# Nanobody swaps against Cmr5: a working notebook

The target is Cmr5, the type III-B CRISPR (RAMP module) protein from Pyrococcus furiosus.

Target sequence: MEIDKGLAKFGDSLINFLYSLALTEFLGKPTGDRVPNASLAIALDLTGLSKNLRRVDKHAKGDYAEALIAKAWLMGLISEREAVEIIKKNLTPEVLDFSKKKEAIGRALAPLLVIISERLTSSQV

Starting nanobody, numbered sequentially along the chain rather than by an antibody scheme: QVQLQESGGGLVQAGGSLRVSCAASGRSLDRFLAAWFRQAPGKEREFLAAMDIVGYLEYGDSVRGRFTISRDYAKNSVDLQLDGLRPEDTAVYYCAAARKFFFATSPEDYDYWGQGTQVTVSS

In silico complex, binder last:
């Protein structure tokens, strides 16, 4: 249905930065890339969160993931450095393979979404 | 740990509009799934609308297109705009919250409840 557009747009900028930084560190050289919206939808599906998003198309799932990342960061629940480390630990060379890239990026981002979702719903605050 | 207080109920003519508000205290609603339910005499609580922690919205079928849920983060409130009101919308309106991502339509899924505000729609 509807997602906070401002939060999703900010999250889009944020995840592209975090992913490019993780990729740069993974490869050992400056490398920029955009995260496909489909990769974010795959990552969300891998967490199980999307089960309850009735009749949500792939774009909306990707936007939801962007909104989660943005909210967690804005609330101080995850830092840029921690997010980059999580992504980097889960990167594989398949992110450079055109035919496998979409899924590989999704797999690398799923652990970040798991941690973020746990922190957003935690009662520790 | 979070306390919810509804307000804005009252008497309104059919076809009219009303805004009910749910103010939270004790904790920010930033991390809560928030929802509105209503209960008419002799009936079960009916799901009306929910907004999760990233703004994903869902509406009950009977109110889709007429009711609008929103949050005011500065006031720490969740509001429900009631448009096109009908006599059958007469009920006590309840605010509820839970620490969940997932949309939930059952009252059992919510941990925190307000005391309710009466909405009465006259012919």
């Amino acid at each position: 249905m509807e997602i906070d557009k401002g939060l999703a747009k900010f999250g889009d900028s944020l995840i592209n930065f975090l992913y490019s930084l993780a990729l740069t560190e993974f490869l050992g050289k400056p490398t920029g890339d955009r995260v496909p919206n489909a990769s974010l939808a795959i990552a969300l599906d891998l967490t199980g969160l999307s089960k309850n998003l009735r009749r949500v198309d792939k774009h909306a799932k990707g936007d939801y993931a962007e909104a989660l990342i943005a909210k967690a960061w804005l609330m101080g629940l995850i830092s840029e450095r921690e997010a980059v480390e999580i992504i980097k630990k889960n990167l594989t060379p398949e992110v450079l393979d055109f035919s496998k890239k979409k899924e590989a990026i999704g797999r690398a981002l799923a652990p970040l979404l798991v941690i973020i979702s746990e922190r957003l719903t935690s009662s520790q605050v | 740990q979070v306390q919810l207080q509804e307000s804005g109920g009252g008497l309104v003519q059919a076809g009219g509009s009303l805004r009910v508000s749910c103010a939270a205290s004790g904790r920010s609603l930033d991390r809560f799934l928030a929802a509105w339910f209503r209960q008419a005499p002799g009936k079960e609580r009916e799901f009306l609308a929910a907004m999760d922690i990233v703004g994903y919205l869902e509406y009950g079928d009977s109110v889709r297109g007429r009711f609008t849920i929103s949050r005011d983060y500065a006031k720490n409130s969740v509001d429900l705009q009631l448009d096109g009101l009908r006599p059958e919308d007469t009920a006590v309106y309840y605010c509820a919250a839970a620490r969940k991502f997932f949309f939930a339509t059952s009252p059992e899924d919510y941990d925190y409840w307000g005391q309710g505000t009466q909405v009465t729609v006259s012919s």

Every structure and outcome below was computed, and none has been tested at the bench.

## Round 1: positions 54, 56, 99 and 100

The swaps were valine 54 to isoleucine and tyrosine 56 to aspartate in CDR2, with arginine 99 to threonine and lysine 100 to arginine in CDR3. Val54 sat among the target's Leu7, Tyr64, Ala67, Leu68 and Lys71. Tyr56 lay against the target's Met1, Ile3, Leu53 and Tyr64. Arg99's side chain hydrogen-bonded to the backbone of the target's Ser122, while Lys100 had no steady contact.

Predicted affinity fell sharply, and the starting design stayed the incumbent. The model offered no trustworthy pose for the variant. One likely factor is Asp56, a small charged group where an aromatic ring had met greasy residues, but the four swaps were not separated.

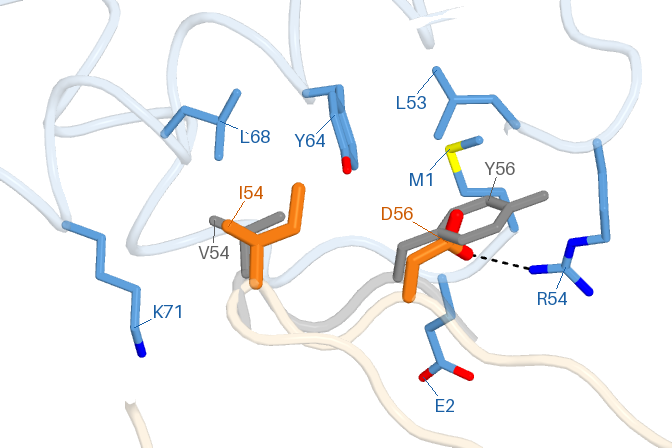
Valine 54 to isoleucine and tyrosine 56 to aspartate, with old side chains gray, new ones orange and target residues, including Met1, Leu53, Tyr64 and Lys71, blue. Dashes in these pictures mark polar contacts in a single prediction; the discussion ignores those that don't recur across predictions.

## Round 2: positions 34, 56 and 57

Alanine 34 to serine in CDR1 was joined by tyrosine 56 to lysine and leucine 57 to isoleucine in CDR2. Ala34 had no steady target contact. Tyr56 had the greasy surroundings described above, and Leu57 touched the target's Glu2 while sharing a backbone-to-backbone hydrogen bond with it.

The trio was predicted to weaken binding greatly, so the incumbent was kept. No reliable interface emerged to compare. Lysine's charge probably suited the Tyr56 site poorly, though the other swaps may have contributed.

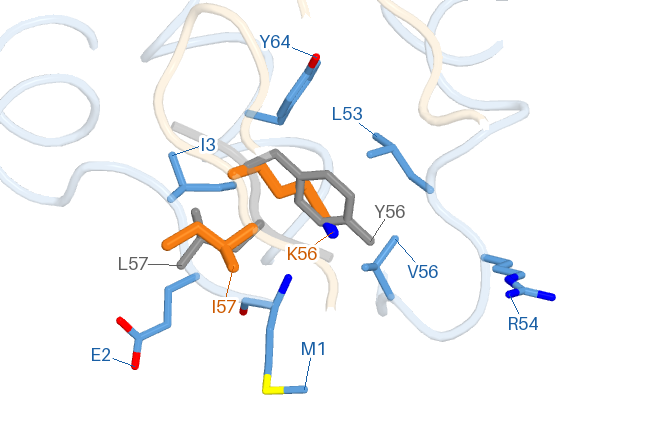
Tyrosine 56 to lysine and leucine 57 to isoleucine, near the target's Met1, Glu2, Ile3, Leu53 and Tyr64.

## Round 3: positions 30, 52, 53 and 102

This round combined aspartate 30 to phenylalanine, aspartate 52 to phenylalanine, isoleucine 53 to valine and phenylalanine 102 to glycine. Asp30 and Ile53 each made a backbone hydrogen bond to the target's Lys71, and Ile53 also rested on Leu120. Asp52 hydrogen-bonded to the target's Tyr64, and Phe102 lay on Leu49.

The variant was far inferior by the score, and the incumbent held. Its placement on the target was too uncertain to read contacts from. The swaps removed two acids and one aromatic ring, which plausibly cost polar and greasy contacts alike.

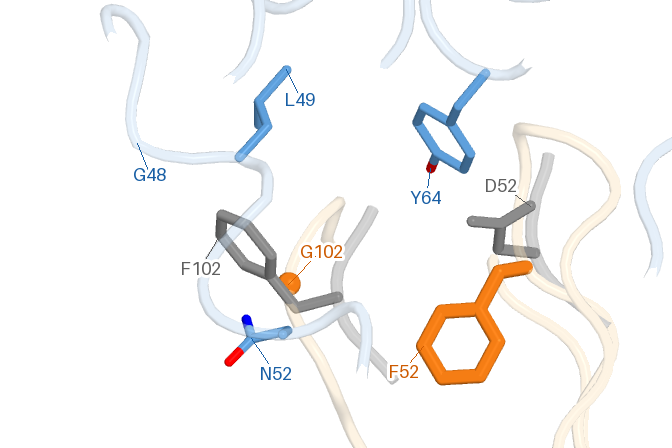
Phenylalanine 102 to glycine and aspartate 52 to phenylalanine, with the variant laid onto the earlier design's pose near the target's Leu49, Asn52 and Tyr64.

## Round 4: positions 56, 58 and 102

The swaps were tyrosine 56 to leucine, glutamate 58 to threonine and phenylalanine 102 to leucine. Tyr56 still met Met1, Ile3, Leu53 and Tyr64 of the target, Glu58 only grazed Met1, and Phe102 lay on Leu49.

Predicted affinity was essentially unchanged, and the incumbent was retained. Leu56 kept Met1, Ile3 and Tyr64 but not Leu53. Leu102 kept Leu49 and added Thr121, while Thr58 made no steady contact. The binder's Arg31 also gained a hydrogen bond to the backbone of the target's Arg119. Leucine is greasy like the rings it replaced, which may be why so much contact survived.

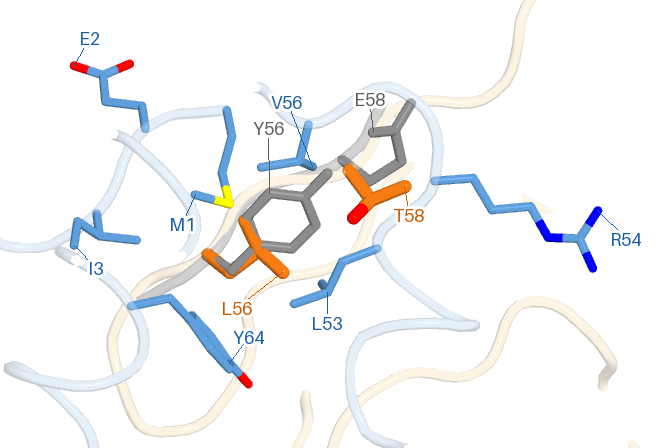
Tyrosine 56 to leucine and glutamate 58 to threonine, near the target's Met1, Ile3, Leu53, Arg54 and Tyr64.

## Round 5: positions 30, 52, 57 and 99

Here aspartate 30 became asparagine, aspartate 52 valine, leucine 57 glycine and arginine 99 lysine. The old residues reached, in turn, the target's Lys71, Tyr64, Glu2 and the Ser122 backbone; Arg99 also touched Ser123.

The combination was predicted to diminish binding severely, leaving the incumbent in place. The model gave no dependable pose. Losing two negative charges near Lys71 and Tyr64 may have hurt, but the round cannot assign blame.

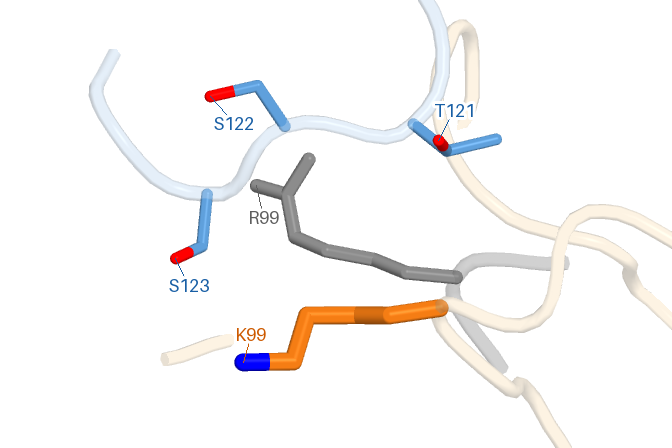
Arginine 99 to lysine, with the variant laid onto the earlier design's pose near the target's Thr121, Ser122 and Ser123.

## Round 6: positions 27, 30 and 102

Arginine 27 to proline and aspartate 30 to phenylalanine changed CDR1, and phenylalanine 102 to leucine changed CDR3. Arg27 only brushed the target's Ser123, Asp30 made its backbone bond to Lys71, and Phe102 lay on Leu49.

Predicted affinity decreased plainly, and the incumbent was unchanged. Again the bound arrangement was unclear. Because leucine 102 had been tolerated in round 4's combination, suspicion leans toward the CDR1 swaps, without proof.

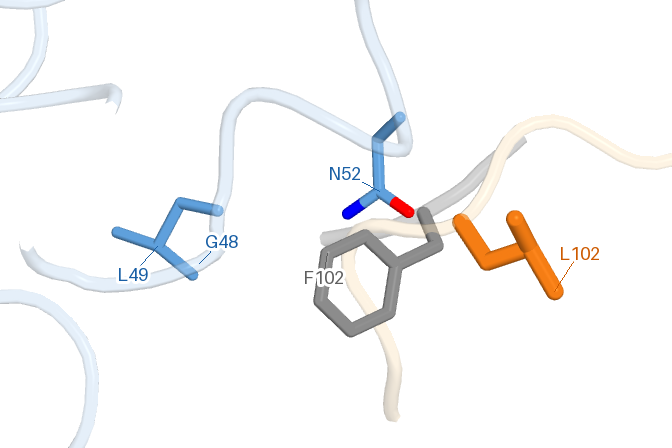
Phenylalanine 102 to leucine, near the target's Gly48, Leu49 and Asn52.

## Round 7: position 53

A single swap, isoleucine 53 to leucine, was made in CDR2. Ile53 had a backbone hydrogen bond to the target's Lys71 and lay against Leu120.

It was predicted to strengthen binding greatly and became the new incumbent. Leu53 kept both interactions and added side-chain contact with Lys71. Elsewhere, Val54 formed a backbone-to-backbone bond with the target's Asp4, Arg99 touched Thr121, and Phe102's backbone bonded to Tyr64. Both residues are equally greasy, so the difference in branching probably let leucine fit better here.

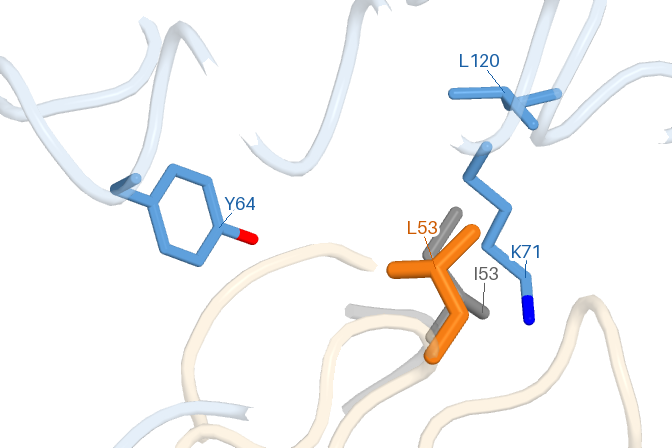
Isoleucine 53 to leucine, near the target's Tyr64, Lys71 and Leu120.

## Round 8: positions 31, 56, 100 and 101

Four swaps were made: arginine 31 to glutamate, tyrosine 56 to leucine, lysine 100 to arginine and phenylalanine 101 to leucine. Arg31 touched the target's Met75 and Leu77 and bonded to Arg119's backbone. Tyr56 met Met1, Ile3, Leu53 and Tyr64; Lys100 grazed Thr121; Phe101 covered Leu49, Leu68, Ser117, Leu120 and Thr121.

Together they were superior by the score, and all four were carried forward. Glu31 kept Met75, Leu56 kept Met1, Ile3 and Tyr64, Arg100 still grazed Thr121, and Leu101 kept Ser117, Leu120 and Thr121. Arg99 gained a bond to Arg119's backbone and Tyr73 one to Asp4, while Asp52 lost Tyr64. The new bonds may have outweighed the losses, but no single swap can claim the gain.

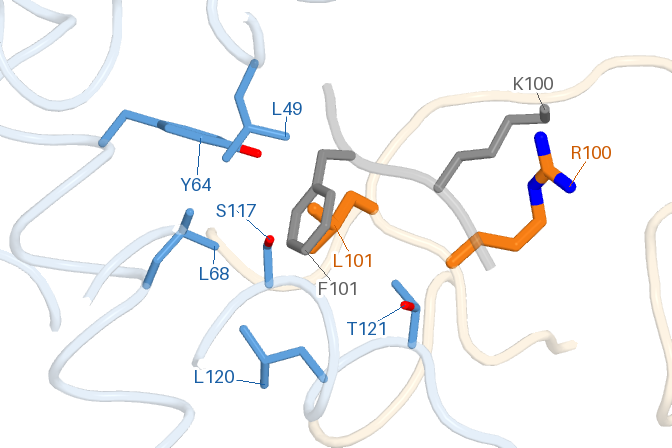
Phenylalanine 101 to leucine and lysine 100 to arginine, near the target's Leu49, Leu68, Ser117, Leu120 and Thr121.

## Round 9: positions 27, 53, 54 and 100

The swaps were arginine 27 to serine, leucine 53 to phenylalanine, valine 54 to alanine and arginine 100 to tyrosine. Arg27 hydrogen-bonded to the backbone of the target's Val125, Leu53 lay on Leu120, and Arg100 grazed Thr121. Val54 contacted Ile3, Leu7, Tyr64, Ala67 and Leu68, besides its backbone bond with Asp4.

Predicted affinity dropped by a large margin, and the incumbent stood. No convincing pose was returned. Alanine offers less greasy surface than valine, one possible cause among four.

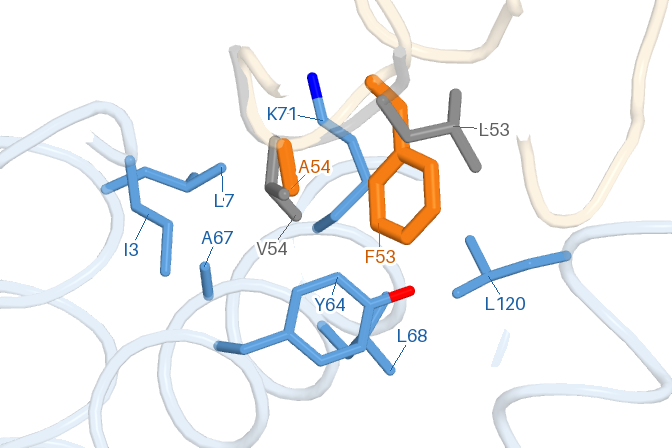
Valine 54 to alanine and leucine 53 to phenylalanine, with the variant laid onto the earlier design's pose near the target's Leu7, Tyr64, Leu68, Lys71 and Leu120.

## Round 10: positions 55, 56, 101 and 102

Glycine 55 to histidine, leucine 56 to valine, leucine 101 to tyrosine and phenylalanine 102 to threonine were made together. Gly55 skimmed the target's Glu2 and Asp4. Leu56 met Met1, Ile3 and Tyr64; Leu101 met Ser117, Leu120 and Thr121; Phe102 met Leu49, Asn52 and Leu53.

The set was predicted to weaken binding strongly and was dropped. The model could not place it with confidence. Three greasy side chains had become smaller or more polar, which probably suited these surfaces less well.

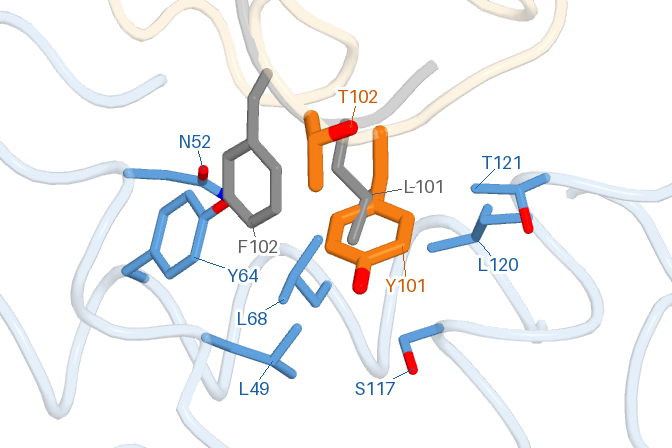
Leucine 101 to tyrosine and phenylalanine 102 to threonine, near the target's Leu49, Asn52, Leu68, Ser117 and Leu120.

## Round 11: positions 57, 100 and 102

Leucine 57 became tyrosine, arginine 100 leucine and phenylalanine 102 tryptophan. Leu57 only skimmed the target's Met1, Arg100 grazed Thr121, and Phe102 lay on Leu49, Asn52 and Leu53.

The score barely moved, so the incumbent remained. Tyr57 had no steady contact, Leu100 still grazed Thr121, and Trp102 retained only a light touch on Asn52. Leu53 regained Lys71, but Val54 lost Ile3 and Leu68. These gains and losses may have roughly cancelled.

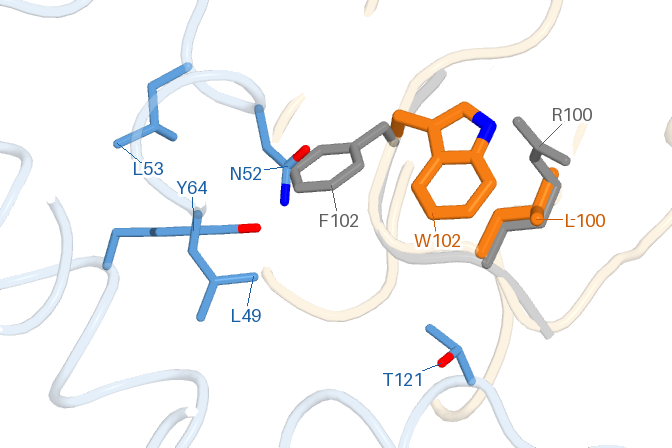
Phenylalanine 102 to tryptophan and arginine 100 to leucine, near the target's Leu49, Asn52, Leu53, Tyr64 and Thr121.

## Round 12: position 104

Alanine 104 to proline was the only swap. This CDR3 residue had no steady target contact.

It was far inferior by the score and was not kept. Pro104 also touched nothing; Leu53 gained Lys71 and Val54 lost Ile3. Those small shifts do not explain so large a fall. Proline restricts the backbone, so a strained CDR3 loop is a reasonable guess.

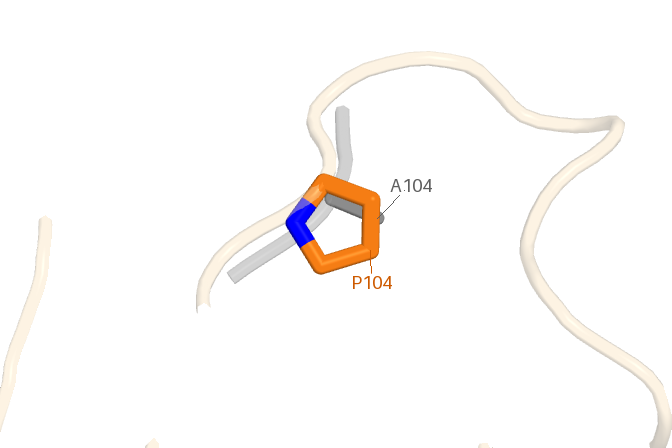
Alanine 104 to proline, with no target residue close enough to be drawn.

## Round 13: position 101

Leucine 101 to valine was tested alone. Leu101 contacted the target's Ser117, Leu120 and Thr121.

Predicted affinity fell heavily, and leucine stayed. Val101 touched Leu68, Ser117 and Leu120 but lost Thr121. Arg99 lost its contact with Thr121 and its bond to Ser122's backbone, although Asp52 regained Tyr64 and Phe102 gained contact with it. Valine's shorter side chain may have filled this site less well.

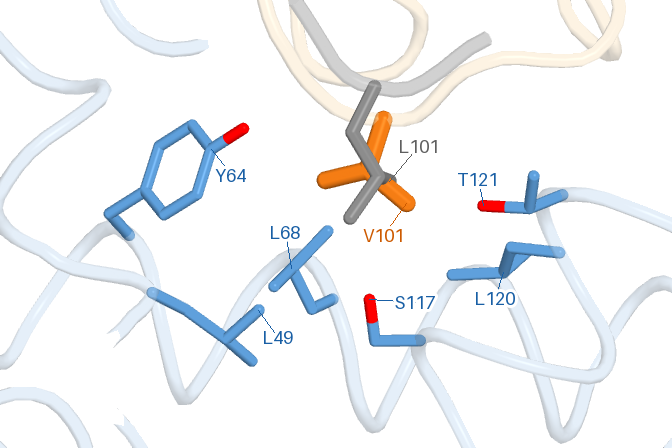
Leucine 101 to valine, near the target's Leu49, Leu68, Ser117, Leu120 and Thr121.

## Round 14: positions 31, 54 and 102

The swaps were glutamate 31 to glycine, valine 54 to isoleucine and phenylalanine 102 to isoleucine. Glu31 lay on the target's Met75. Val54 had its greasy contacts and the backbone bond with Asp4, and Phe102 met Leu49, Asn52 and Leu53.

This combination was predicted to diminish binding greatly, and the incumbent survived. Gly31 lost Met75 and merely grazed Gln124. Ile54 gained Lys71 but lost Ile3 and the Asp4 bond, while Ile102 lost Leu49. Tyr73's bond to Asp4 and Arg99's to Arg119's backbone also vanished. Glycine has no side chain to cover Met75, which may be part of the cost.

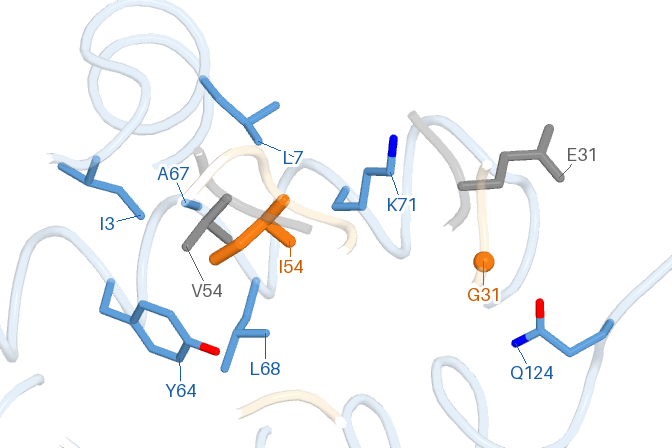
Valine 54 to isoleucine and glutamate 31 to glycine, near the target's Ile3, Leu7, Tyr64, Lys71 and Gln124.

## Round 15: positions 53, 57 and 102

Leucine 53 to methionine, leucine 57 to methionine and phenylalanine 102 to aspartate were combined. Leu53 lay on the target's Leu120, Leu57 skimmed Met1, and Phe102 met Leu49, Asn52 and Leu53.

The trio was predicted to boost binding, and all three swaps were carried forward. Met53 touched Lys71 and Leu120 and made a backbone bond to Lys71. Met57 settled on Met1, with a backbone bond to Arg54. Asp102 only grazed Asn52, and Val54 lost Ile3 and Leu68. Methionine is long, flexible and greasy, which probably helped at 53 and 57; Asp102's share is unknown.

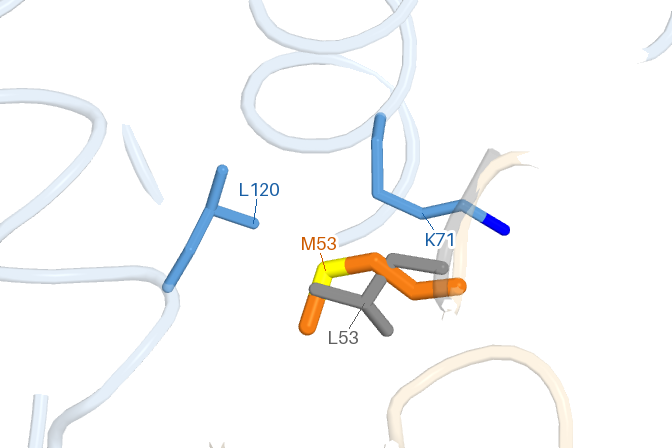
Leucine 53 to methionine, near the target's Lys71 and Leu120.

## The final design

The last incumbent was the best overall, with a predicted affinity far above the start. It carried glutamate 31, methionine 53, leucine 56, methionine 57, arginine 100, leucine 101 and aspartate 102.

Final sequence: QVQLQESGGGLVQAGGSLRVSCAASGRSLDEFLAAWFRQAPGKEREFLAAMDMVGLMEYGDSVRGRFTISRDYAKNSVDLQLDGLRPEDTAVYYCAAARRLDFATSPEDYDYWGQGTQVTVSS

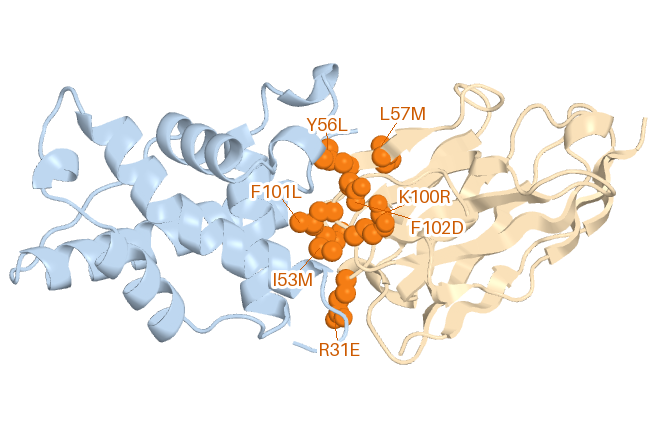
The whole final complex, with the target pale blue, the binder pale orange and the side chains that differ from the start shown as orange spheres.

## What this target wants from a binder

The predictions favor a greasy CDR2 centre. Position 53 wants an unbranched-at-the-root, flexible side chain: leucine clearly beat isoleucine on its own, and methionine arrived in a winning set. Valine 54 belongs among Leu7, Tyr64 and Ala67; isoleucine and alanine appeared only in losing sets. Position 56 accepted leucine, whereas aspartate, lysine and valine came with losses. Methionine looks promising at 57.

In CDR3, position 101 favors leucine, and shortening it to valine was costly by itself. Arginine 99 is worth keeping for its reach to the backbone of Arg119 and Leu120; lysine and threonine there were seen only in losing sets. Position 102 remains unsettled, since leucine, tryptophan and aspartate all appeared in sets that held level or gained. Proline at 104 should be avoided, even though that residue touches nothing.

Charge matters at the edges. Aspartate 30 formed a salt bridge with Lys71 in the final model, and glutamate 58 formed one with Arg54, so acids suit these spots. Glutamate 31 covers Met75, which glycine could not. One blemish remains: the binder's framework Arg64 sits near the target's Arg54, like charges that would be expected to repel.